# Supplementary Note: Single and Combined Mutations in a Nanobody Modelled Against a DUF6894 Domain-Containing Protein

The target was a DUF6894 domain-containing protein, and the binder was a nanobody (VHH) of 125 residues. Both chains are numbered sequentially from their first residue.

Target sequence: MPRYHFHFREGGRTTKDLEGTELADEEEAVREAMFAAKEMIAHALLRGEPVPRGAEFDVTDSEGRHLYSFQFSFAADYSIAVL

Starting binder sequence: QVQLVESGGGLVQTGGSLRLSCAASGRTDSIYAMGWFRQAPGKEREFVSSIVLSDGNLFYANSVKGRFTISRDNAKNTVYLQMNSLKAEDTAVYYCAALVDEYASPITASRYDYWGQGTQVTVSS

Structure prediction before any mutation:
Amino acid sequence: MPRYHFHFREGGRTTKDLEGTELADEEEAVREAMFAAKEMIAHALLRGEPVPRGAEFDVTDSEGRHLYSFQFSFAADYSIAVL
Amino acid sequence: QVQLVESGGGLVQTGGSLRLSCAASGRTDSIYAMGWFRQAPGKEREFVSSIVLSDGNLFYANSVKGRFTISRDNAKNTVYLQMNSLKAEDTAVYYCAALVDEYASPITASRYDYWGQGTQVTVSS
């Protein structure tokens, strides 16, 4: 199976995903990145922590080739919805 | 079913800016994501940027990250591509596209269902 690396970036800091994840194809990798972003947002809301803004995944293949950048926006204001 | 009309292309000098618009009409409530692709002479069509309309998540090709910004209006029928710091390499026909299948990759051209006619962007060096 192809292996994808999801390098996280926020505020100029990069957290490298050295292990990566074996996923069936690019479509599953896109869904995995989107799901991971949703989990991070939900986790921040539940803990009362700042929601990541300006955060992104730089997605690479196993050869280190950059495929795309996924920038997740907190388009829905979950703090309003909680009220 | 869905029609897409691009505008905003033109000739600009290196370092300049352009803003592309894509107006969607028809069954726009069926659209999951909208994207921009480009094709330079002698090259294959390549992904530029896309936006998932339901949550506002954004995708950028590495080559345009930091220079291009995709956005949409409040009505969600029009998307824009703000292109700054333009380079000669950005010369291409730019296509707007709409993706219906929410399980398909927003960065994969072959998965997009509807395409505009294209608008030419030329960056003179």
């Amino acid at each position: 199976m192809p292996r994808y690396h999801f390098h996280f970036r926020e505020g100029g800091r990069t957290t490298k995903d050295l292990e990566g994840t074996e996923l069936a194809d690019e479509e599953e990798a896109v869904r995995e990145a989107m799901f991971a972003a949703k989990e991070m947002i939900a986790h921040a809301l539940l803990r009362g922590e700042p929601v990541p803004r300006g955060a992104e995944f730089d997605v690479t293949d196993s050869e280190g080739r950059h495929l795309y950048s996924f920038q997740f926006s907190f388009a829905a204001d979950y703090s309003i919805a909680v009220l | 079913q869905v029609q897409l009309v691009e505008s905003g292309g033109g000739l600009v000098q290196t370092g300049g800016s352009l803003r592309l618009s894509c107006a969607a009409s028809g069954r726009t409530d069926s659209i999951y994501a909208m994207g921009w692709f480009r094709q330079a002479p002698g090259k294959e069509r390549e992904f530029v940027s896309s936006i998932v309309l339901s949550d506002g998540n954004l995708f950028y090709a590495n080559s345009v990250k930091g220079r291009f910004t995709i956005s949409r209006d409040n009505a969600k029928n029009t998307v824009y591509l703000q292109m700054n710091s333009l380079k000669a390499e950005d010369t291409a026909v730019y296509y707007c596209a709409a993706l219906v299948d929410e399980y398909a990759s927003p960065i994969t051209a072959s998965r997009y269902d509807y395409w505009g006619q294209g608008t030419q962007v030329t960056v003179s060096s």

All structures were computed, and whether each change strengthened or weakened binding was likewise a computational prediction that no measurement has confirmed.

## Trial 1: F59V

With F59V, the binder was predicted to bind the target more tightly than the starting design, and it became the parent. Phe59, in the binder's CDR2, had packed on target residues Val30 and Met34 of a helix and on Tyr68 and Phe70 of a strand. Val59 kept only the two strand contacts. Around it, however, the binder's Tyr32 now reached the target's Met34, Phe47 reached Tyr68, and Asn62 formed a backbone-to-backbone hydrogen bond with Leu67. A contact between the binder's Lys65 and the target's Asp58 was lost. The smaller side chain may have left room for these neighbors to approach.

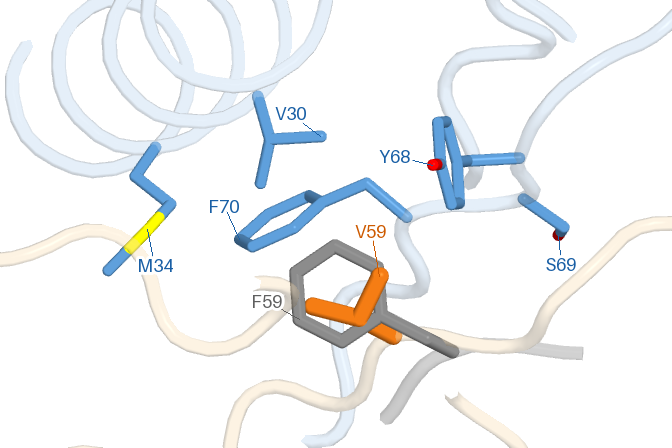
F59V in close-up, with the old side chain in gray, the new one in orange, and target residues Val30, Met34, Tyr68, Ser69 and Phe70 in blue. The close-ups each come from a single predicted structure, whose polar contacts are dashed; the description keeps to bonds found in a majority of the models.

## Trial 2: D55F

The D55F variant was predicted to bind the target less well than the parent, which was retained. Asp55, in CDR2, had paired backbone to backbone with the target's Ala75 and packed on its Tyr78. Phe55 kept the backbone pairing but lay against the target's Lys38 instead of Tyr78. Nearby, the binder's Asn57 lost its side-chain hydrogen bond to the backbone of Ser73. A plausible reason is that the mutation removed a negative charge from the neighborhood of a lysine.

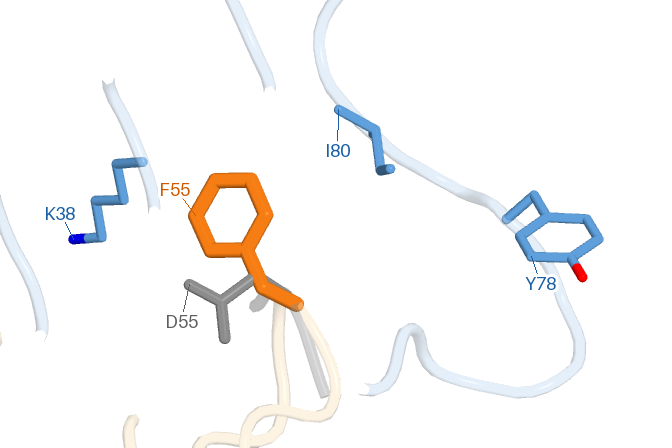
D55F in close-up, with target residues Lys38, Tyr78 and Ile80.

## Trial 3: L99A

A binder edited by L99A was predicted to bind the target about as strongly as the parent, which stayed in place. Leu99, in CDR3, had no lasting contact with the target, and neither did Ala99. The only listed change was indirect: the binder's Tyr32 no longer packed on the target's Met34. Trimming a side chain that did not touch the target would be expected to matter little, and the loss at Tyr32 apparently cost little too.

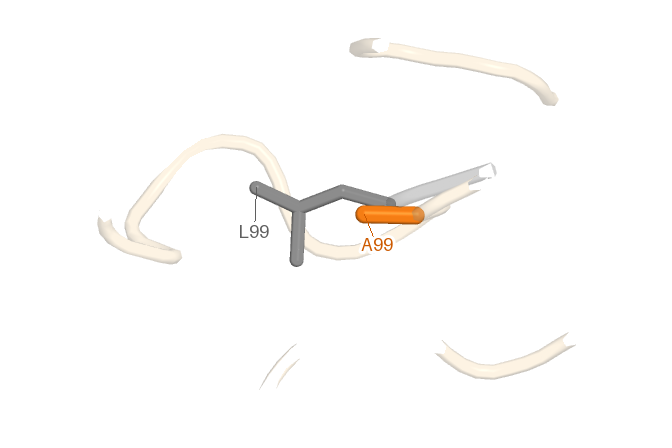
L99A in close-up; no target residue lies near enough to be drawn.

## Trial 4: D55Y + G56S + I107L

The affinity of the D55Y + G56S + I107L variant was estimated to be far lower than that of the parent, which was kept. In the parent, Asp55 and Gly56 of CDR2 made backbone hydrogen bonds, Asp55 with the backbone of the target's Ala75 and Gly56 to Ser73. Ile107, in CDR3, packed on target residues Glu26, Glu27, Val30 and Tyr68. The model did not settle on a reliable placement for the variant, so its new contacts cannot be read. Nor can the loss be divided among the three mutations, although position 55 had now lost its acid in two unfavorable variants.

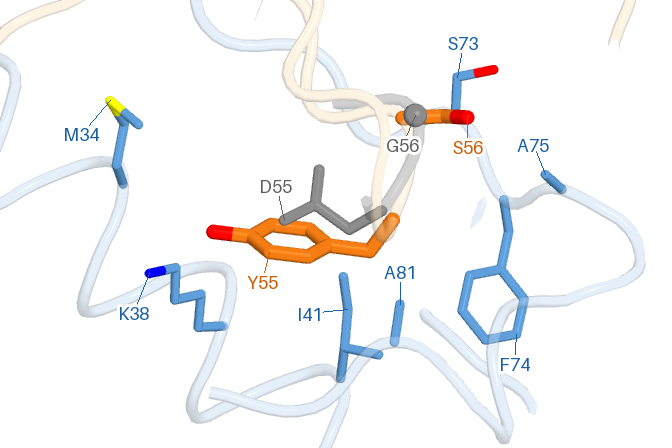
D55Y and G56S in close-up, with target residues Met34, Lys38, Ile41, Ser73, Phe74, Ala75 and Ala81.

## Trial 5: A104S

The complex formed with the A104S binder was predicted to be no different in strength from that of the parent, which was not replaced. Ala104, in CDR3, had only grazed the target's Arg31, and Ser104 made no lasting contact at all. A small side chain had been exchanged for another small one at the margin of the interface, which probably explains the neutral result.

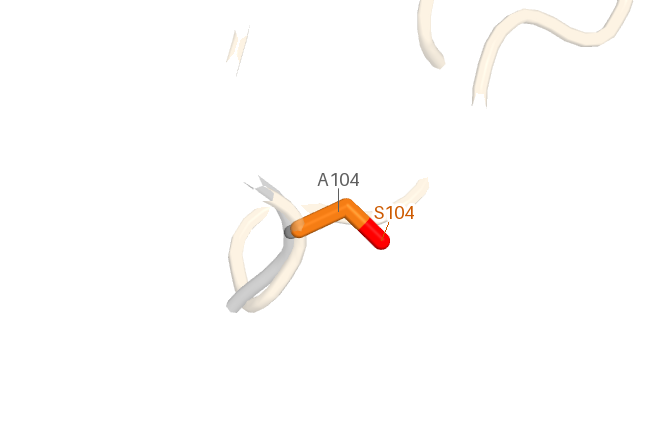
A104S in close-up; no target residue lies near enough to be drawn.

## Trial 6: N57D + L58V + L99A

Per the model, N57D + L58V + L99A probably enhanced recognition of the target, and the triple mutant became the new parent. In CDR2, Asn57 had packed on the target's Phe70 and hydrogen-bonded through its side chain to the backbone of Ser73. Asp57 gave up that bond and packed on both Phe70 and Phe72. Val58 preserved the backbone pairing with the target's Gln71 and also packed against that residue. L99A had been neutral by itself in trial 3, so the predicted gain more likely came from N57D, L58V or the two together. The contacts alone do not say which.

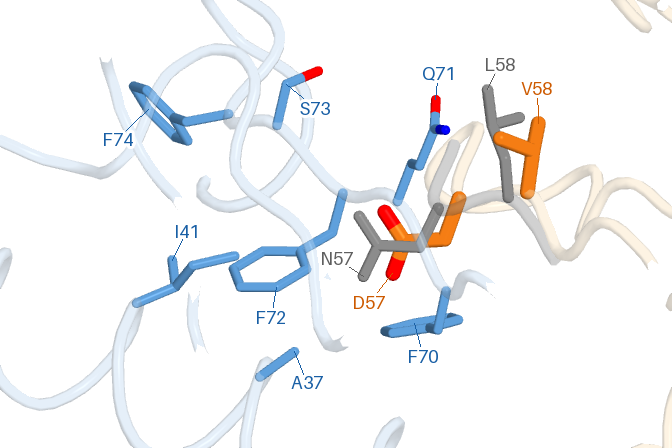
N57D and L58V in close-up, with target residues Ala37, Ile41, Phe70, Gln71, Phe72, Ser73 and Phe74.

## Trial 7: D55A + S105G + I107L

With D55A + S105G + I107L, the binder was predicted to bind the target much less tightly, and the parent was unchanged. In this parent, Asp55 formed a salt bridge with the target's Lys38 and packed on Tyr78; Ala55 kept only the second contact. In CDR3, Ser105 had packed on Glu27, whereas Gly105 merely brushed Glu27 and Arg31. Leu107 retained all of the contacts of Ile107 and added a backbone hydrogen bond to Glu27. The salt bridge between the binder's Arg111 and the target's Glu27 disappeared. Losing two charge pairs may account for much of the drop, but the mutations were not separated.

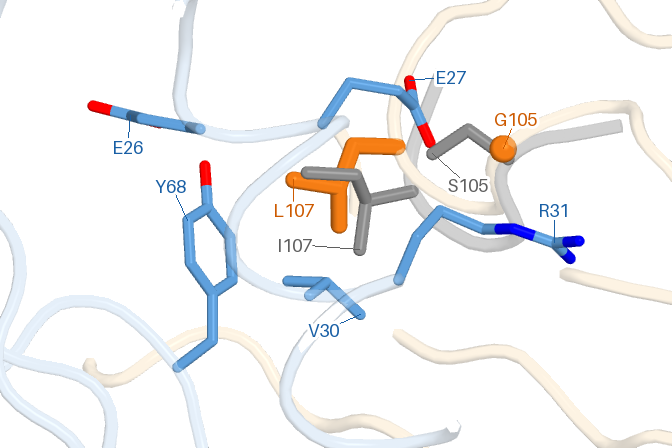
S105G and I107L in close-up, with target residues Glu26, Glu27, Val30, Arg31 and Tyr68.

## Trial 8: D57V + V58L + V59F

The D57V + V58L + V59F variant was predicted to bind the target far worse than the parent, which was carried on. These three neighbors in CDR2 run beside the target's strand. The binder shifted in the model: position 58 exchanged its backbone pairing with Gln71 for one with Ser73, Val57 packed on Lys38 and Ile41, and Phe59 packed on Met34, Phe70 and Phe72. Contacts from the binder's Phe47 to Tyr68, Asp55 to Tyr78 and Asn62 to Leu67 were lost. The added bulk at positions 58 and 59 may have favored this displacement, though no single mutation can be held responsible.

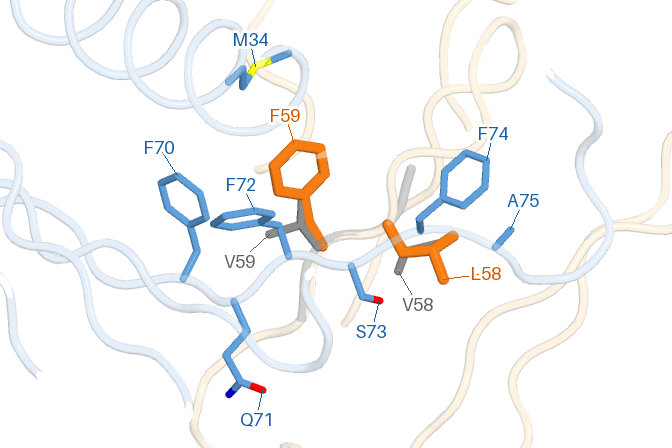
V58L and V59F in close-up, with the old binder laid onto the new pose and target residues Met34, Phe70, Gln71, Phe72, Ser73, Phe74 and Ala75.

## Trial 9: V58P + Y103L + I107L

A binder edited by V58P + Y103L + I107L was predicted to bind the target much less strongly, so the parent remained. Val58 had paired backbone to backbone with the target's Gln71, Tyr103 of CDR3 had lightly touched Arg31, and Ile107 had packed on Glu26, Glu27, Val30 and Tyr68. No dependable arrangement was predicted for the variant. Proline is generally a poor fit for backbone pairing along a strand, which makes V58P a reasonable suspect, but the other two mutations were not tested apart from it.

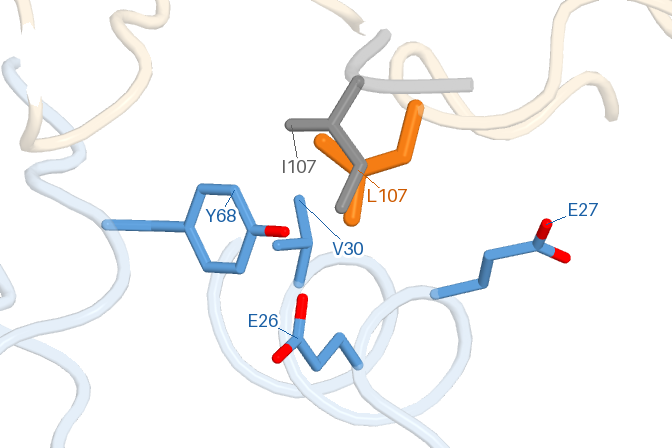
I107L in close-up, with target residues Glu26, Glu27, Val30 and Tyr68.

## Trial 10: Y103F + P106S + R111I

The affinity of the Y103F + P106S + R111I variant was estimated to be far below that of the parent, which was held. All three residues belong to CDR3. Tyr103 had touched the target's Arg31 only lightly, Pro106 had packed on Val30 and Met34, and Arg111 had formed a salt bridge with Glu27 while lying close to the like-charged Arg31. The variant's placement was too uncertain to describe. Isoleucine cannot form a salt bridge, so R111I probably contributed, in a share that remains unknown.

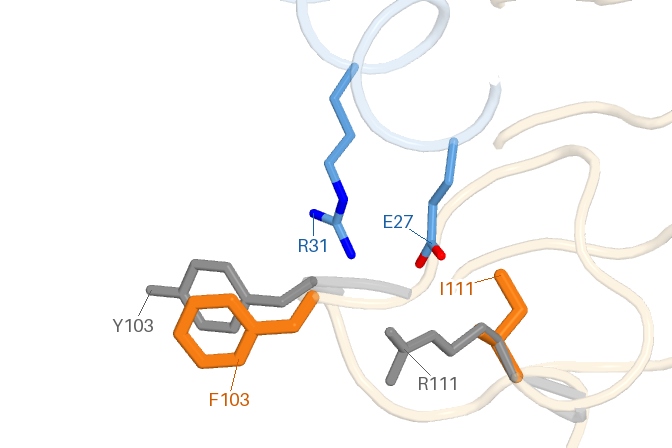
Y103F and R111I in close-up, with the variant laid onto the earlier design's pose and target residues Glu27 and Arg31.

## Trial 11: A104K + S105N + T108K

The complex formed with the A104K + S105N + T108K binder was predicted to be much looser than with the parent, which was kept. In CDR3, Ala104 had made no steady contact, Ser105 had packed on the target's Glu27, and Thr108 had only skimmed that same glutamate. The model gave no trustworthy pose for the variant. Lysine might have been expected to suit a glutamate, yet two added positive charges also fell in a region containing the target's Arg31. Repulsion there is one possible cause, and the contacts cannot test it.

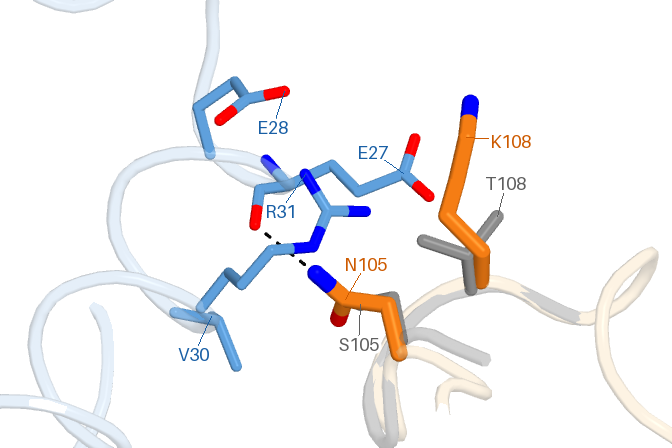
S105N and T108K in close-up, with target residues Glu27, Glu28, Val30 and Arg31.

## Trial 12: T108V

Per the model, T108V probably impaired recognition of the target severely, and the parent did not change. Thr108 had only lightly touched the target's Glu27, while Val108 packed on it more firmly. The binder's Asp57 also gained a side-chain hydrogen bond to the backbone of Ser73. More contact therefore did not mean a better prediction. Valine is close to threonine in size but lacks its hydroxyl, so a nonpolar group beside a charged glutamate may have been the problem.

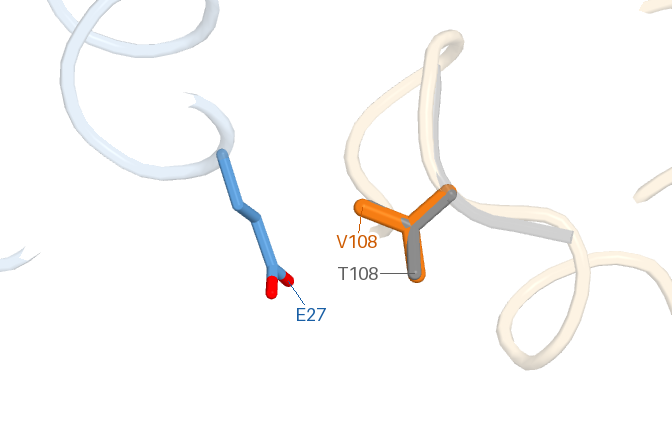
T108V in close-up, with target residue Glu27.

## Trial 13: P106I

With P106I, the binder was predicted to bind the target less tightly, and the parent was retained. Pro106, in CDR3, had packed on Val30 and Met34 of the target's helix. Ile106 kept Met34 but lost Val30. The neighboring Thr108 gained a side-chain hydrogen bond to Glu27, which evidently did not compensate in the prediction. The rigid ring of proline may hold this part of the loop in a shape that isoleucine does not preserve.

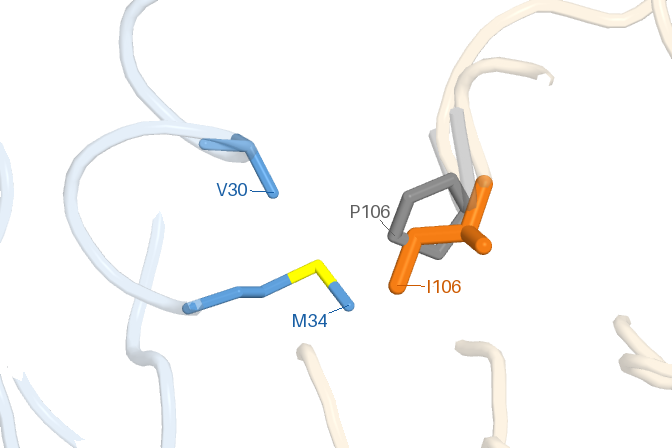
P106I in close-up, with target residues Val30 and Met34.

## Trial 14: D57P

The D57P variant was predicted to bind the target far worse than the parent, which stayed in place. Asp57 had packed on the target's Phe70 and Phe72. Pro57 kept Phe70, lost Phe72 and touched Ala37 on the helix instead. The mutation removed a negative charge as well as altering shape, and either could have contributed.

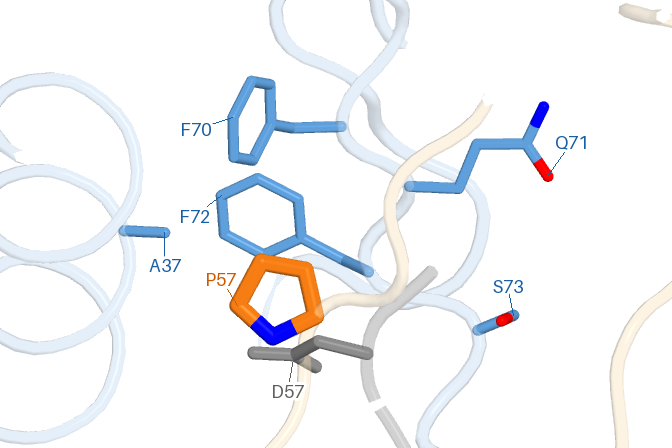
D57P in close-up, with target residues Ala37, Phe70, Gln71, Phe72 and Ser73.

## Trial 15: D57N

A binder edited by D57N was predicted to bind the target less strongly, and the parent was not replaced. This single mutation restored the starting residue at position 57. Asn57 recovered the side-chain hydrogen bond to the backbone of the target's Ser73 and kept Phe70, but lost Phe72. Asparagine and aspartate are nearly equal in size, so the negative charge is the likelier source of the difference, although no charged partner for Asp57 appears among its contacts.

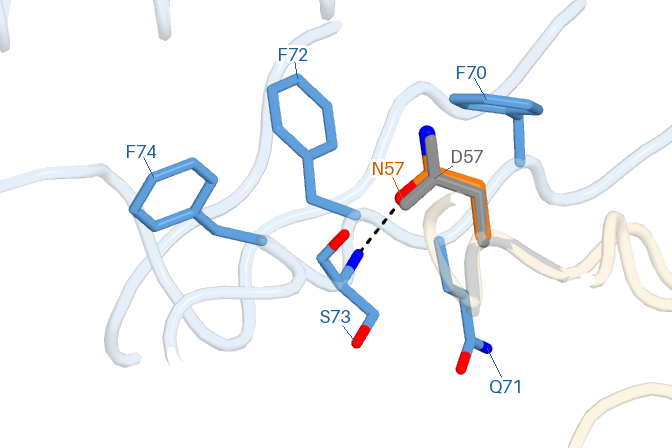
D57N in close-up, with target residues Phe70, Gln71, Phe72, Ser73 and Phe74.

## Trial 16: P106L

The affinity of the P106L variant was estimated to be lower than that of the parent, which was carried on. As with isoleucine, Leu106 kept the target's Met34 and lost Val30, while Thr108 gained a hydrogen bond to Glu27. The binder's Asp55 also stopped packing on Tyr78. Leucine is larger than proline but more flexible, and the result again suggests that a rigid residue suits this position.

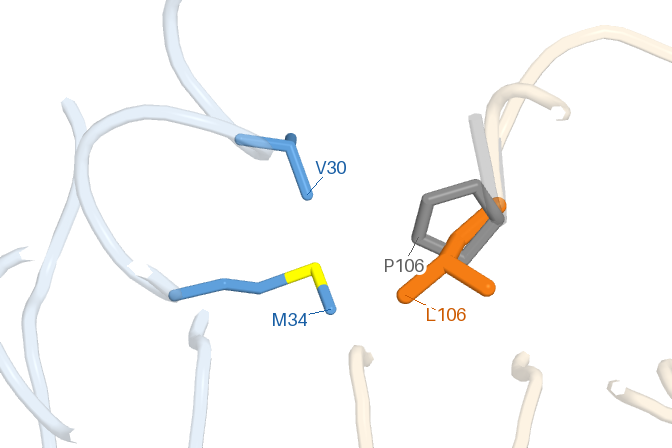
P106L in close-up, with target residues Val30 and Met34.

## Trial 17: D57S + V59F + A109P

The complex formed with the D57S + V59F + A109P binder was predicted to be much looser than with the parent, which remained unchanged. Ser57 kept the target's Phe70 but lost Phe72. Phe59 regained Val30 and Met34 in addition to Tyr68 and Phe70, and the binder's Lys65 formed a salt bridge with Asp58. Position 109, in CDR3, had no steady contact before or after. Meanwhile, packing from the binder's Phe47 to Tyr68, Asp55 to Tyr78 and Asn62 to Leu67 was lost. The larger phenylalanine may have crowded out these neighbors, but the effects of the three mutations cannot be separated.

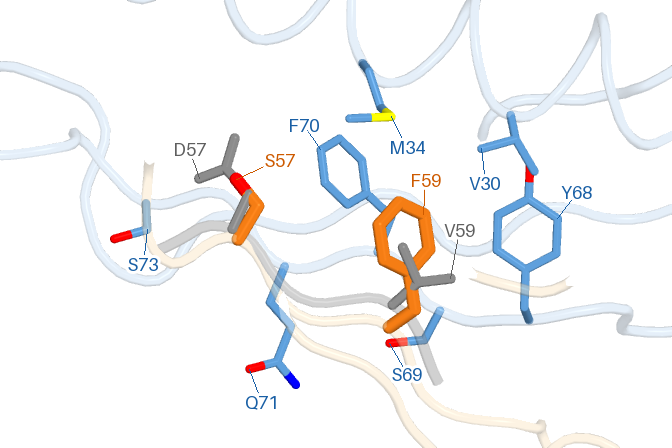
D57S and V59F in close-up, with target residues Val30, Met34, Tyr68, Ser69, Phe70, Gln71 and Ser73.

## Trial 18: T108S

Per the model, T108S probably impaired recognition of the target, and the parent was kept. Ser108 packed on the target's Glu27 and hydrogen-bonded to it, where Thr108 had made only slight contact. On contacts alone, an improvement would have been expected, so they do not explain the result. Serine retains the hydroxyl but lacks threonine's methyl group, which may have a role of its own.

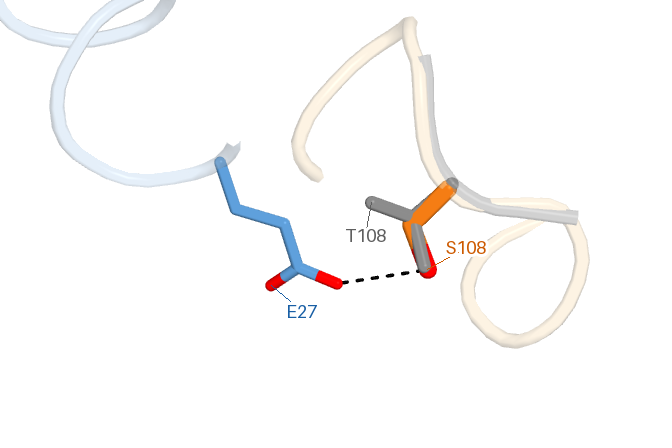
T108S in close-up, with target residue Glu27.

## Trial 19: Y32N + S54V + A104S

With Y32N + S54V + A104S, the binder was predicted to bind the target less tightly, and the parent stood. Tyr32 of CDR1 and Ser54 of CDR2 had made only slight contact with the target's Met34 and Tyr78, respectively, and both contacts vanished. A104S had been neutral alone in an earlier parent, which shifts suspicion toward the other two mutations. Loss of the aromatic ring at position 32 is one possible reason, but the trial did not isolate it.

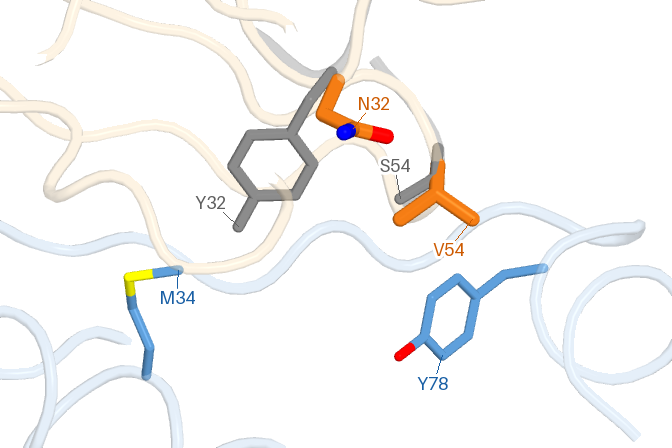
Y32N and S54V in close-up, with target residues Met34 and Tyr78.

## Final design

The best design overall was the parent established in trial 6, which carried F59V + N57D + L58V + L99A relative to the start. It was predicted to bind far better than the starting design, with moderate confidence in its modelled interface.

Final binder sequence: QVQLVESGGGLVQTGGSLRLSCAASGRTDSIYAMGWFRQAPGKEREFVSSIVLSDGDVVYANSVKGRFTISRDNAKNTVYLQMNSLKAEDTAVYYCAAAVDEYASPITASRYDYWGQGTQVTVSS

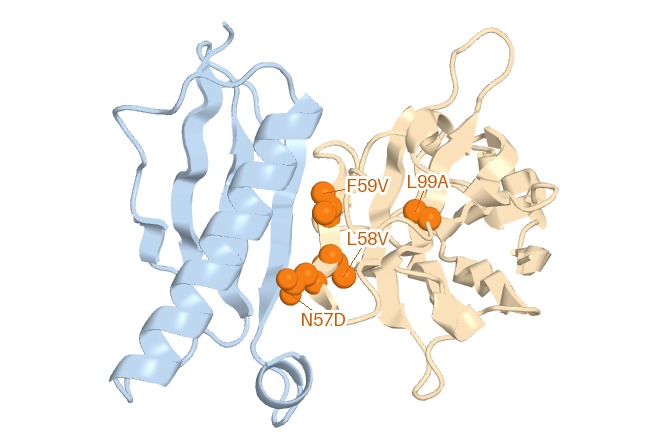
The whole final complex, with the target in pale blue, the binder in pale orange, and the side chains that differ from the start shown as orange spheres.

## What this target wants from a binder

The predictions favor a CDR2 that runs along the target's strand from Leu67 to Ser73, with a CDR3 that covers the helix around Glu26 to Met34. At position 59, a compact valine was preferred to phenylalanine in a direct test, and both later returns to phenylalanine occurred in much weaker combinations. At position 57, the predictions favor aspartate: asparagine and proline each lowered predicted binding on their own, and valine and serine appeared only in losing combinations. Position 58 seems to need a residue that keeps its backbone pairing with Gln71. Valine did so in the best design, though its own contribution was never isolated.

An acid is favored at position 55, near the target's Lys38. Phenylalanine was worse there alone, and tyrosine and alanine were present in far weaker combinations. In CDR3, proline is favored at position 106 against Val30 and Met34, and threonine at position 108 beside Glu27, even where replacements made more contacts. Arg111 is worth keeping for its salt bridge with Glu27, although its replacement was tested only alongside other changes. The same caution applies to Ile107, whose change to leucine always came with other mutations.

Positions 99 and 104 tolerated small residues, so they offer freedom rather than grip. The predictions advise against bulk that displaces CDR2, loss of charge opposite Lys38 or Glu27, and extra positive charge in CDR3 near Arg31, the last resting on a single combined trial. They also caution against judging a mutation by its contacts alone, since several variants gained contacts and were still predicted to bind less well.